User: Bacterial RelE, the toxin half of an addiction module, poses a mixed chemical problem. Acidic, basic and greasy side chains crowd together on one face, so a binder has to answer all three at once. How would a nanobody do that? Here are the sequences to work from.
Target, RelE: MHMKRLFWIGSSREDLKEFPDEVRNEMGHGLYLAQMGERHNHAKTLSGLGSAKIIEIRENDRSGTYRVVYSVEMEEFIFVLHAFQKKSKSGISTPKQDVNLIKRRLKEAESLYKELTRENNNEKKDQI
Starting nanobody: QVQLQESGGGLVQAGGSLRLSCAASGRTLSSLTMGWFRQAPGKEREFVTAISGSRGYPNYADSVKGRFTISRDNAKNTAYLQMNSLKPEDTAVYYCAGFQFLRGDPPFYFTYWGQGTQVTVSS

Predicted complex (target, then binder):
């Protein structure tokens, strides 16, 4: 069985840790499914954030609506880009400030991805 | 530390039903995700189903949707896999798994595995 490697971008891990316990556990469940190549029942693909495949898990709680956004690269990597609470119940769209943060962190994830694939290629050459 | 023990495996005719149980013991948490994986001879272990601990949301691999149902009894700290309309291709060793998302530093979760129970579906 092959599990995708998971990386936290920016403060995404610390932000997720501060979610209410039930929400945090549900998001952890969703990220575990993502590492297995599956999707949480409440996961949806976000469009309009560039060429990368971006997925959002949404979870409602008495304290508000929580979201975790991650990207999937080449079946090998999960990059957790953002974890946040949407303070307003109006609309289902991701607020502009969160979209901008996701875009910035996606560039950070792409840089890490290139570094990781460069290292893997070097390791394969050394093993030959 | 969490220990998982599967039971309920056996031989069953195609079209039949079987119910697997996975009892968790040791340090137990009501928020533990429970799941089932299976491995057929000569194949890699594959995801079958999982149910979240906090909200009880199930997820199923496409190959078992509509035939298998996962459930849990938190009072008994046990997960169940009801397998209906069984097919020969469901033949495998079935493993119970547990997952706990932690607040601590990486790894941010632990995965616990049972030892497996054989399910054989004859035609």

Advisor: By dividing the work among its loops. RelE's acidic group includes Glu22, Glu26, Glu59 and Asp61, its basic group Arg13, Lys17 and Arg24, and its greasier surface Trp8, Leu16, Tyr32 and Leu33. In the starting pose, the second binding loop (CDR2) mostly faces the acids, while the third (CDR3) covers the bases and much of the greasy surface. Residues are numbered straight along each chain, not by an antibody scheme. Every pose and every verdict here comes from a structure prediction model; no assay has tested any of it.

User: Take the binder's CDR3 first. Phenylalanine 101 packs against the target's Leu16, Arg24 and Gly28. What if the edit is phenylalanine 101 to leucine?

Advisor: It is predicted to be harmless, with no real change in either direction, so the starting nanobody remains the working design. Leu101 keeps only Gly28, and the neighbouring backbone hydrogen bond from Gly104 to Arg13 disappears. Perhaps a smaller nonpolar side chain is enough here, though the contacts alone don't explain why their loss costs nothing.

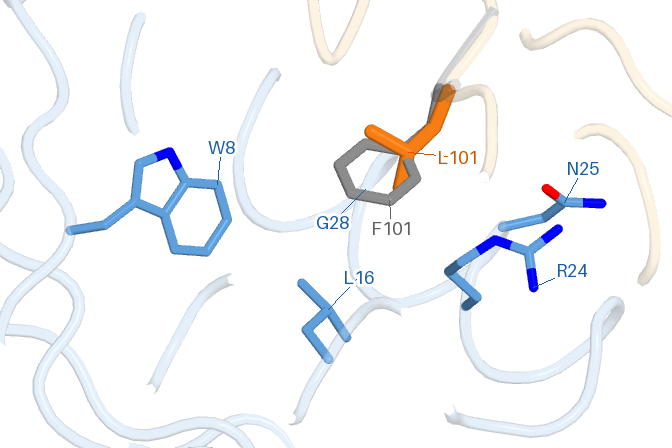
Phenylalanine 101 to leucine, old side chain gray and new one orange, with target residues Trp8, Leu16, Arg24, Asn25 and Gly28 in blue. Here and below, any dashes link polar atoms that lie close in one sampled model; the text goes by what most predictions agree on, which may be fewer bonds.

User: Now keep that leucine edit and add arginine 55 to leucine in CDR2. Arg55 forms salt bridges with the target's Glu22, Glu59 and Asp61, packs on Glu26 and hydrogen-bonds to the backbone of Asn60. How does the pair do?

Advisor: This candidate underperforms in silico by a wide margin, and the working design is unchanged. The model can't settle on a reliable pose, so there are no new contacts to interpret. Since leucine 101 was harmless by itself, suspicion falls on position 55: leucine has no positive charge to offer three acidic residues.

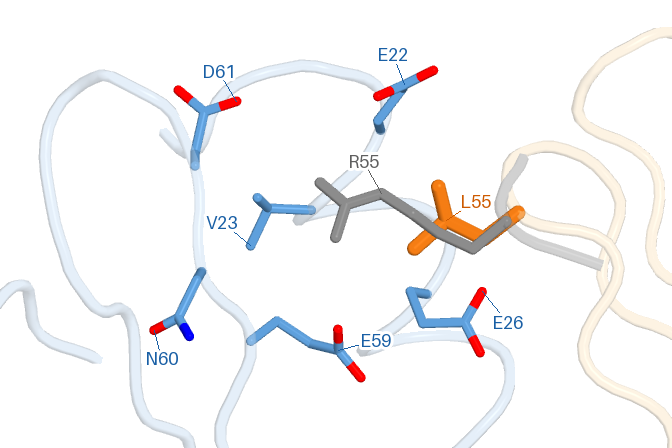
Arginine 55 to leucine, near target residues Glu22, Val23, Glu26, Glu59, Asn60 and Asp61.

User: Back to the starting nanobody, then. Proline 107, in CDR3, has no steady contact with the target. What does proline 107 to glycine do?

Advisor: It is expected to enhance affinity, by a plain margin, and becomes the working design. Gly107 itself only grazes Trp8. Around it, Gly104's backbone hydrogen bond moves from Arg13 to Arg24, Asp105 packs on Lys17 and Pro106 on Trp8, while Ser54 loses a hydrogen bond to Asn25 and Phe108 loses Leu6. Glycine is more flexible than proline, which may let the loop settle differently.

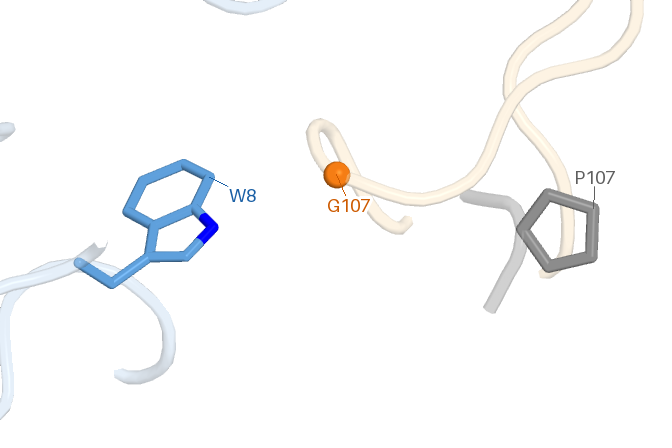
Proline 107 to glycine, with the old binder laid onto the new pose, beside target residue Trp8.

User: On that glycine 107 background, try two edits together: threonine 33 to asparagine in CDR1 and phenylalanine 99 to glutamine in CDR3. Thr33 packs on the target's His29, and Phe99 on Tyr32.

Advisor: Together they are predicted to be harmful, clearly though not drastically, so glycine 107 alone stays the working design. Asn33 keeps His29 and adds a hydrogen bond to Asn25. Gln99 makes only slight contact with His29 and Tyr32. Phe108 gains Trp8, Gly28 and Leu31, but Gly104's bond to Arg24 and Asp105's packing on Lys17 are lost. A polar side chain may suit Tyr32 poorly, but this candidate can't say which edit is responsible.

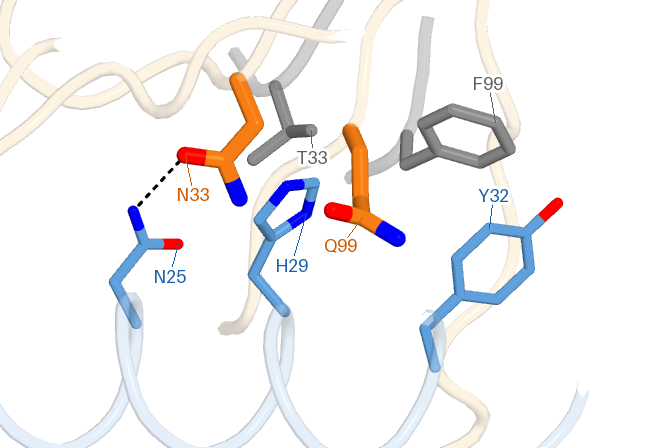
Threonine 33 to asparagine and phenylalanine 99 to glutamine, near target residues Asn25, His29 and Tyr32.

User: Another pair on the working design: asparagine 59 to aspartate in CDR2, with aspartate 105 to tryptophan in CDR3. Asn59 packs on the target's Leu33; Asp105 has a salt bridge with Arg13 and packs on Lys17.

Advisor: Affinity is expected to be reduced, and heavily; the working design doesn't move. Asp59 looks well placed, still on Leu33 and hydrogen-bonded to His29 and to the backbone of Asn41. Trp105 just brushes Arg13. The likelier cause is the lost negative charge opposite Arg13, but the two edits were never separated.

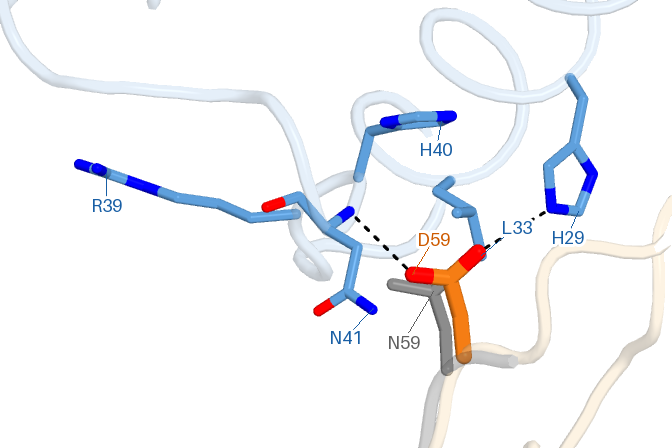
Asparagine 59 to aspartate, near target residues His29, Leu33, Arg39, His40 and Asn41.

User: What about threonine 33 to asparagine without the glutamine? The old threonine packs on the target's His29 and does little else.

Advisor: Alone, the edit outperforms the working design in silico by a plain margin and replaces it. Asn33 again packs on His29 and hydrogen-bonds to Asn25. Ser54 now also bonds to and packs on Asn25, and Tyr109 gains a hydrogen bond to Gln35. The probable benefit is a polar partner for Asn25 at no cost to His29. It also points back to glutamine 99 as the harmful half of the earlier pair.

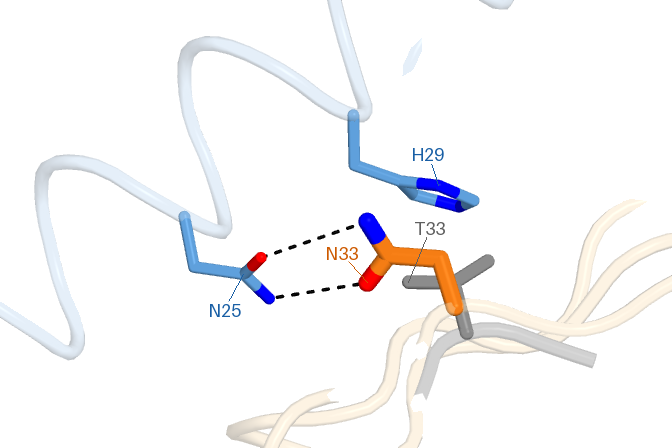
Threonine 33 to asparagine, near target residues Asn25 and His29.

User: The working design now carries asparagine 33 and glycine 107. Glycine 104, in CDR3, uses its backbone to hydrogen-bond to the target's Arg24. With basic residues so close, what does glycine 104 to aspartate do?

Advisor: It is predicted to be harmful, by a plain margin, and isn't carried forward. Asp104 only skims Lys17, and the backbone bond to Arg24 is gone. Phe101 loses Asn25, Asp105 loses its packing on Lys17, and Pro106 loses Arg24. Arg103 packs on Arg24 instead, like charge against like. The added negative charge seems to gain too little to repay that disruption.

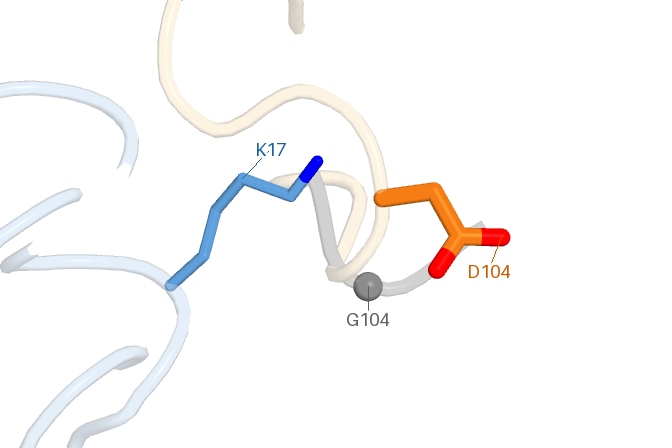
Glycine 104 to aspartate, with the old binder laid onto the new pose, beside target residue Lys17.

User: Next, two larger side chains: serine 52 to arginine in CDR2 and proline 106 to phenylalanine in CDR3. Ser52 hydrogen-bonds to the target's Glu26 and packs on His29. Pro106 packs on Trp8, Leu16, Lys17 and Arg24.

Advisor: The prediction is strongly unfavorable, and the working design stands. No dependable pose emerges, so the contacts can't show what went wrong or which edit matters more. Added bulk at one or both positions is a possible cause, no more than that.

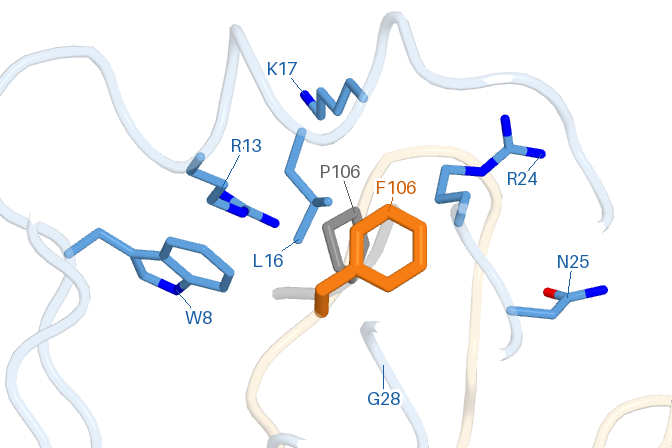
Proline 106 to phenylalanine, near target residues Trp8, Arg13, Leu16, Lys17, Arg24, Asn25 and Gly28.

User: Then proline 58 to tyrosine in CDR2, together with aspartate 105 to threonine in CDR3. Pro58 offers a backbone hydrogen bond to the target's Asn41, and Asp105 has salt bridges with Arg13 and Lys17.

Advisor: This candidate falls far below the working design in silico, so neither edit is kept. Tyr58 preserves the backbone bond to Asn41. Thr105 hardly reaches Arg13, Gly104 loses Arg24 and Pro106 loses Trp8. Threonine carries no charge to pair with the two bases, which probably hurts, although tyrosine 58 can't be cleared.

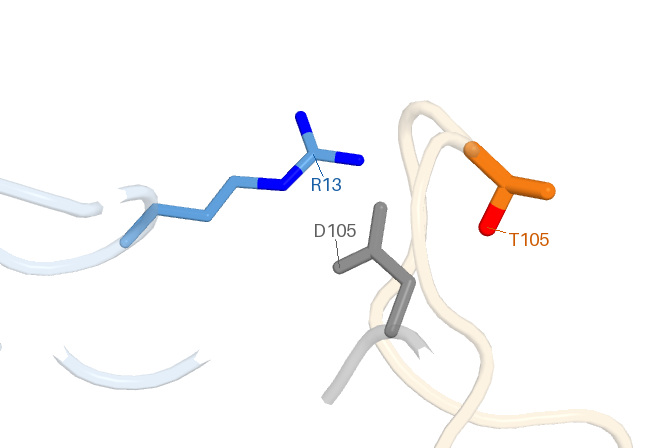
Aspartate 105 to threonine, with the old binder laid onto the new pose, beside target residue Arg13.

User: Could arginine 52 do better with a different partner? The edits are serine 52 to arginine and phenylalanine 99 to isoleucine. As before, Ser52 touches the target's Glu26 and His29, and Phe99 packs on Tyr32.

Advisor: The pair is expected to reduce affinity, plainly but not severely, and the working design holds. Arg52 does form salt bridges with Glu22 and Glu26, and Ile99 still packs on Tyr32. However, Asn33 loses both Asn25 and His29, and Ser54 loses its packing on Glu22. The new charge pairs may simply come at the expense of those neighbours; the pair leaves the blame unassigned.

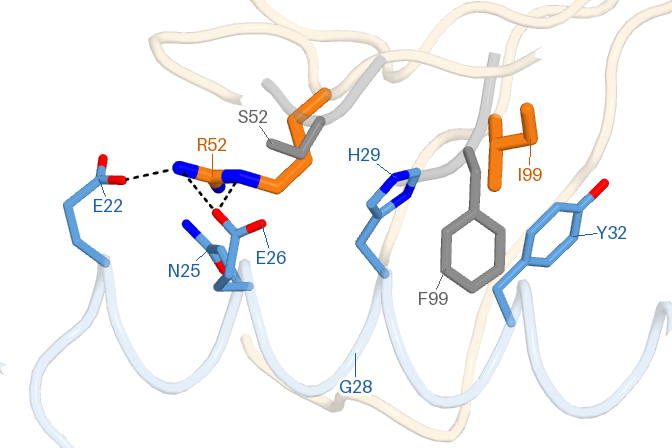
Serine 52 to arginine and phenylalanine 99 to isoleucine, near target residues Glu22, Asn25, Glu26, Gly28, His29 and Tyr32.

User: Position 99 on its own, then: phenylalanine 99 to aspartate, where the phenylalanine packs on the target's Tyr32.

Advisor: Predicted to be harmful, and by a large margin; phenylalanine 99 stays. Asp99 finds no steady contact at all. Phe110 moves onto Tyr32 and Tyr109 onto Met3, while Gly104, Asp105 and Pro106 lose contacts with Arg24 and Lys17. A charged side chain is probably a poor substitute for nonpolar packing on an aromatic ring.

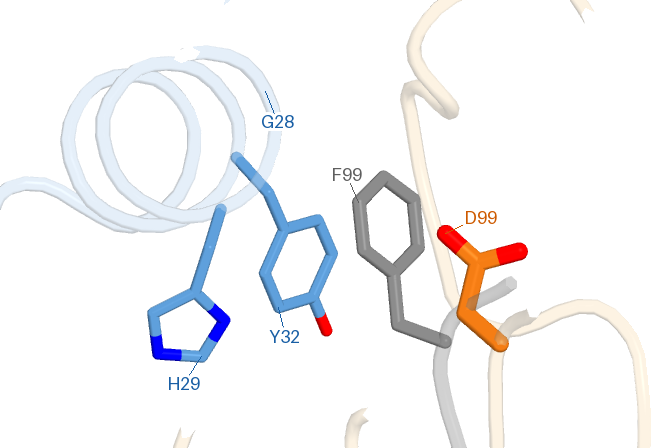
Phenylalanine 99 to aspartate, near target residues Gly28, His29 and Tyr32.

User: And proline 106 to valine, given that the proline packs on the target's Trp8, Leu16, Lys17 and Arg24?

Advisor: It is predicted to be harmless, level with the working design, which therefore stays as it is. Val106 holds Trp8, Leu16 and Arg24 and swaps Lys17 for Gly28, though Tyr109 loses its hydrogen bond to Gln35. One compact nonpolar side chain seems to replace another here.

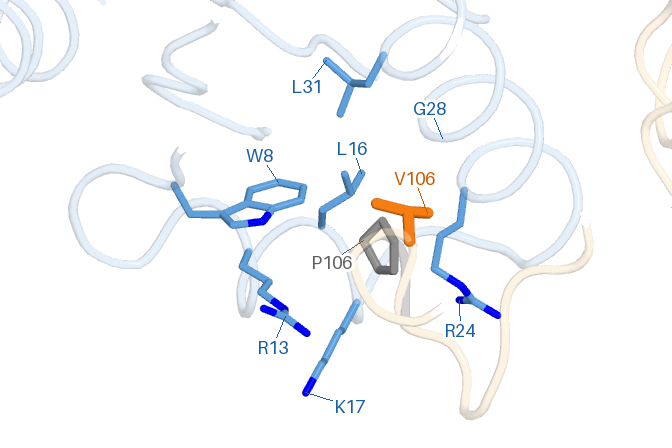
Proline 106 to valine, near target residues Trp8, Arg13, Leu16, Lys17, Arg24, Gly28 and Leu31.

User: Now glycine 53 to arginine in CDR2, paired with phenylalanine 99 to isoleucine. Gly53 scarcely meets the target's Asn25, and Phe99 packs on Tyr32.

Advisor: The pair is predicted to be helpful, by a plain margin, and both edits enter the working design. Arg53 forms a salt bridge with Asp21 and hydrogen-bonds to and packs on Asn25. Ile99 retains Tyr32, and Ser54 adds a hydrogen bond to the backbone of Glu26. The new charge pair is a reasonable explanation, but the separate contribution of isoleucine 99 is unknown.

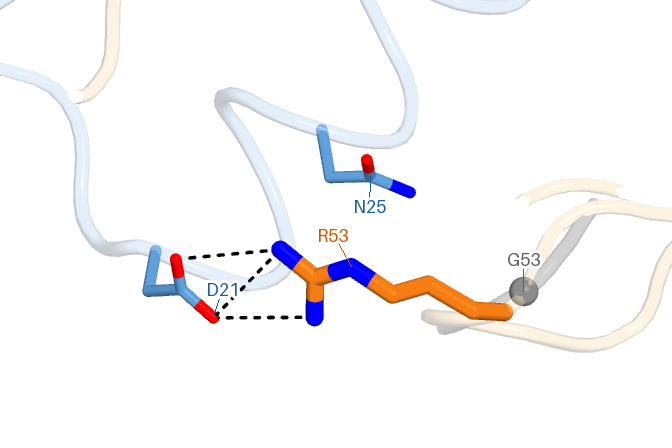
Glycine 53 to arginine, near target residues Asp21 and Asn25.

User: With arginine 53 in place, what does serine 52 to glutamine do? The serine still hydrogen-bonds to the target's Glu26 and packs on His29.

Advisor: It underperforms in silico, by a plain margin, so serine 52 remains. Gln52 hydrogen-bonds to Asn25 and packs on Glu26 and His29. Arg53 gives up its own hydrogen bond to Asn25 and gains a salt bridge with Glu22, while Ser54 trades some contacts with Glu22 for others. The longer side chain may compete with Arg53 for Asn25, but with gains as well as losses, the contacts explain the result only in part.

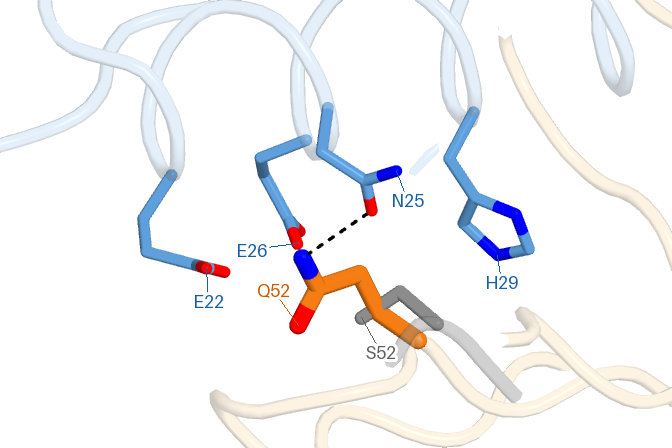
Serine 52 to glutamine, near target residues Glu22, Asn25, Glu26 and His29.

User: One more position in CDR2: tyrosine 57 to threonine. Tyr57 packs on the target's Glu26, His40 and His42.

Advisor: The prediction shows no meaningful difference, so the edit is harmless and the working design keeps its tyrosine. Thr57 hydrogen-bonds to Glu26 and packs on Asn41, giving up both histidines. That hydrogen bond may offset the lost aromatic packing.

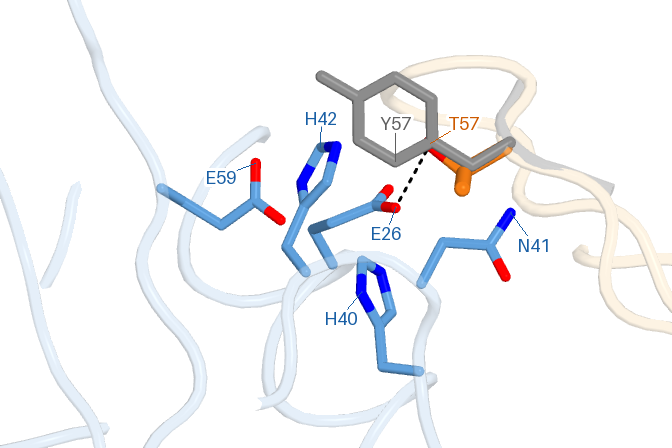
Tyrosine 57 to threonine, near target residues Glu26, His40, Asn41, His42 and Glu59.

User: Which design comes out on top, and how does it differ from the start?

Advisor: The best design carries four edits: threonine 33 to asparagine, glycine 53 to arginine, phenylalanine 99 to isoleucine and proline 107 to glycine. It is predicted to be far better than the starting nanobody, with a confident modelled interface.
Final nanobody: QVQLQESGGGLVQAGGSLRLSCAASGRTLSSLNMGWFRQAPGKEREFVTAISRSRGYPNYADSVKGRFTISRDNAKNTAYLQMNSLKPEDTAVYYCAGIQFLRGDPGFYFTYWGQGTQVTVSS

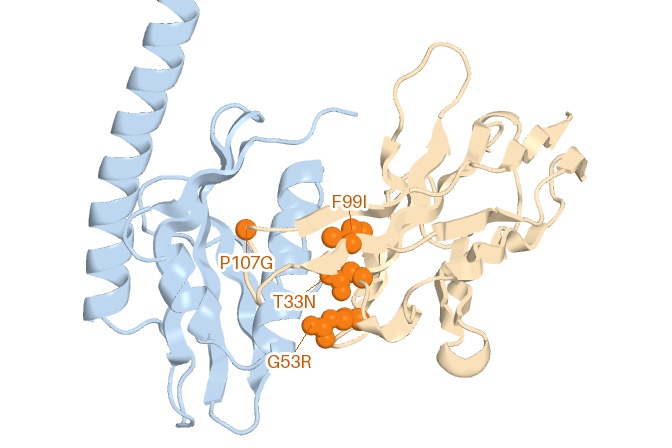
The whole final complex, target pale blue and binder pale orange, with the side chains that differ from the start as orange spheres.

User: So what does this face of RelE want from a binder?

Advisor: The predictions favor matching each patch in kind. Against the acids, keep arginine at 55, facing Glu22, Glu59 and Asp61; arginine at 53, reaching Asp21, also looks favorable, though it was only tried alongside isoleucine 99. Against the bases, keep aspartate at 105: both uncharged replacements did far worse, each with a second edit present. Asparagine at 33 suits Asn25 and His29.

Position 99 wants a nonpolar side chain against Tyr32, either phenylalanine or isoleucine; aspartate is strongly disfavored, and glutamine appears to be too. Position 106 accepts proline or valine, and 101 tolerated leucine in the starting design. Glycine is favored at 104 and 107. Position 52 is best left as a small serine, since glutamine did worse alone and arginine did worse in both pairs. Position 57 is forgiving, while 58 and 59 remain unresolved.

Above all, avoid trading away charge partners or greasy packing, and don't judge an edit by its own new contacts alone: several candidates gained a bond and still came out worse in the predictions.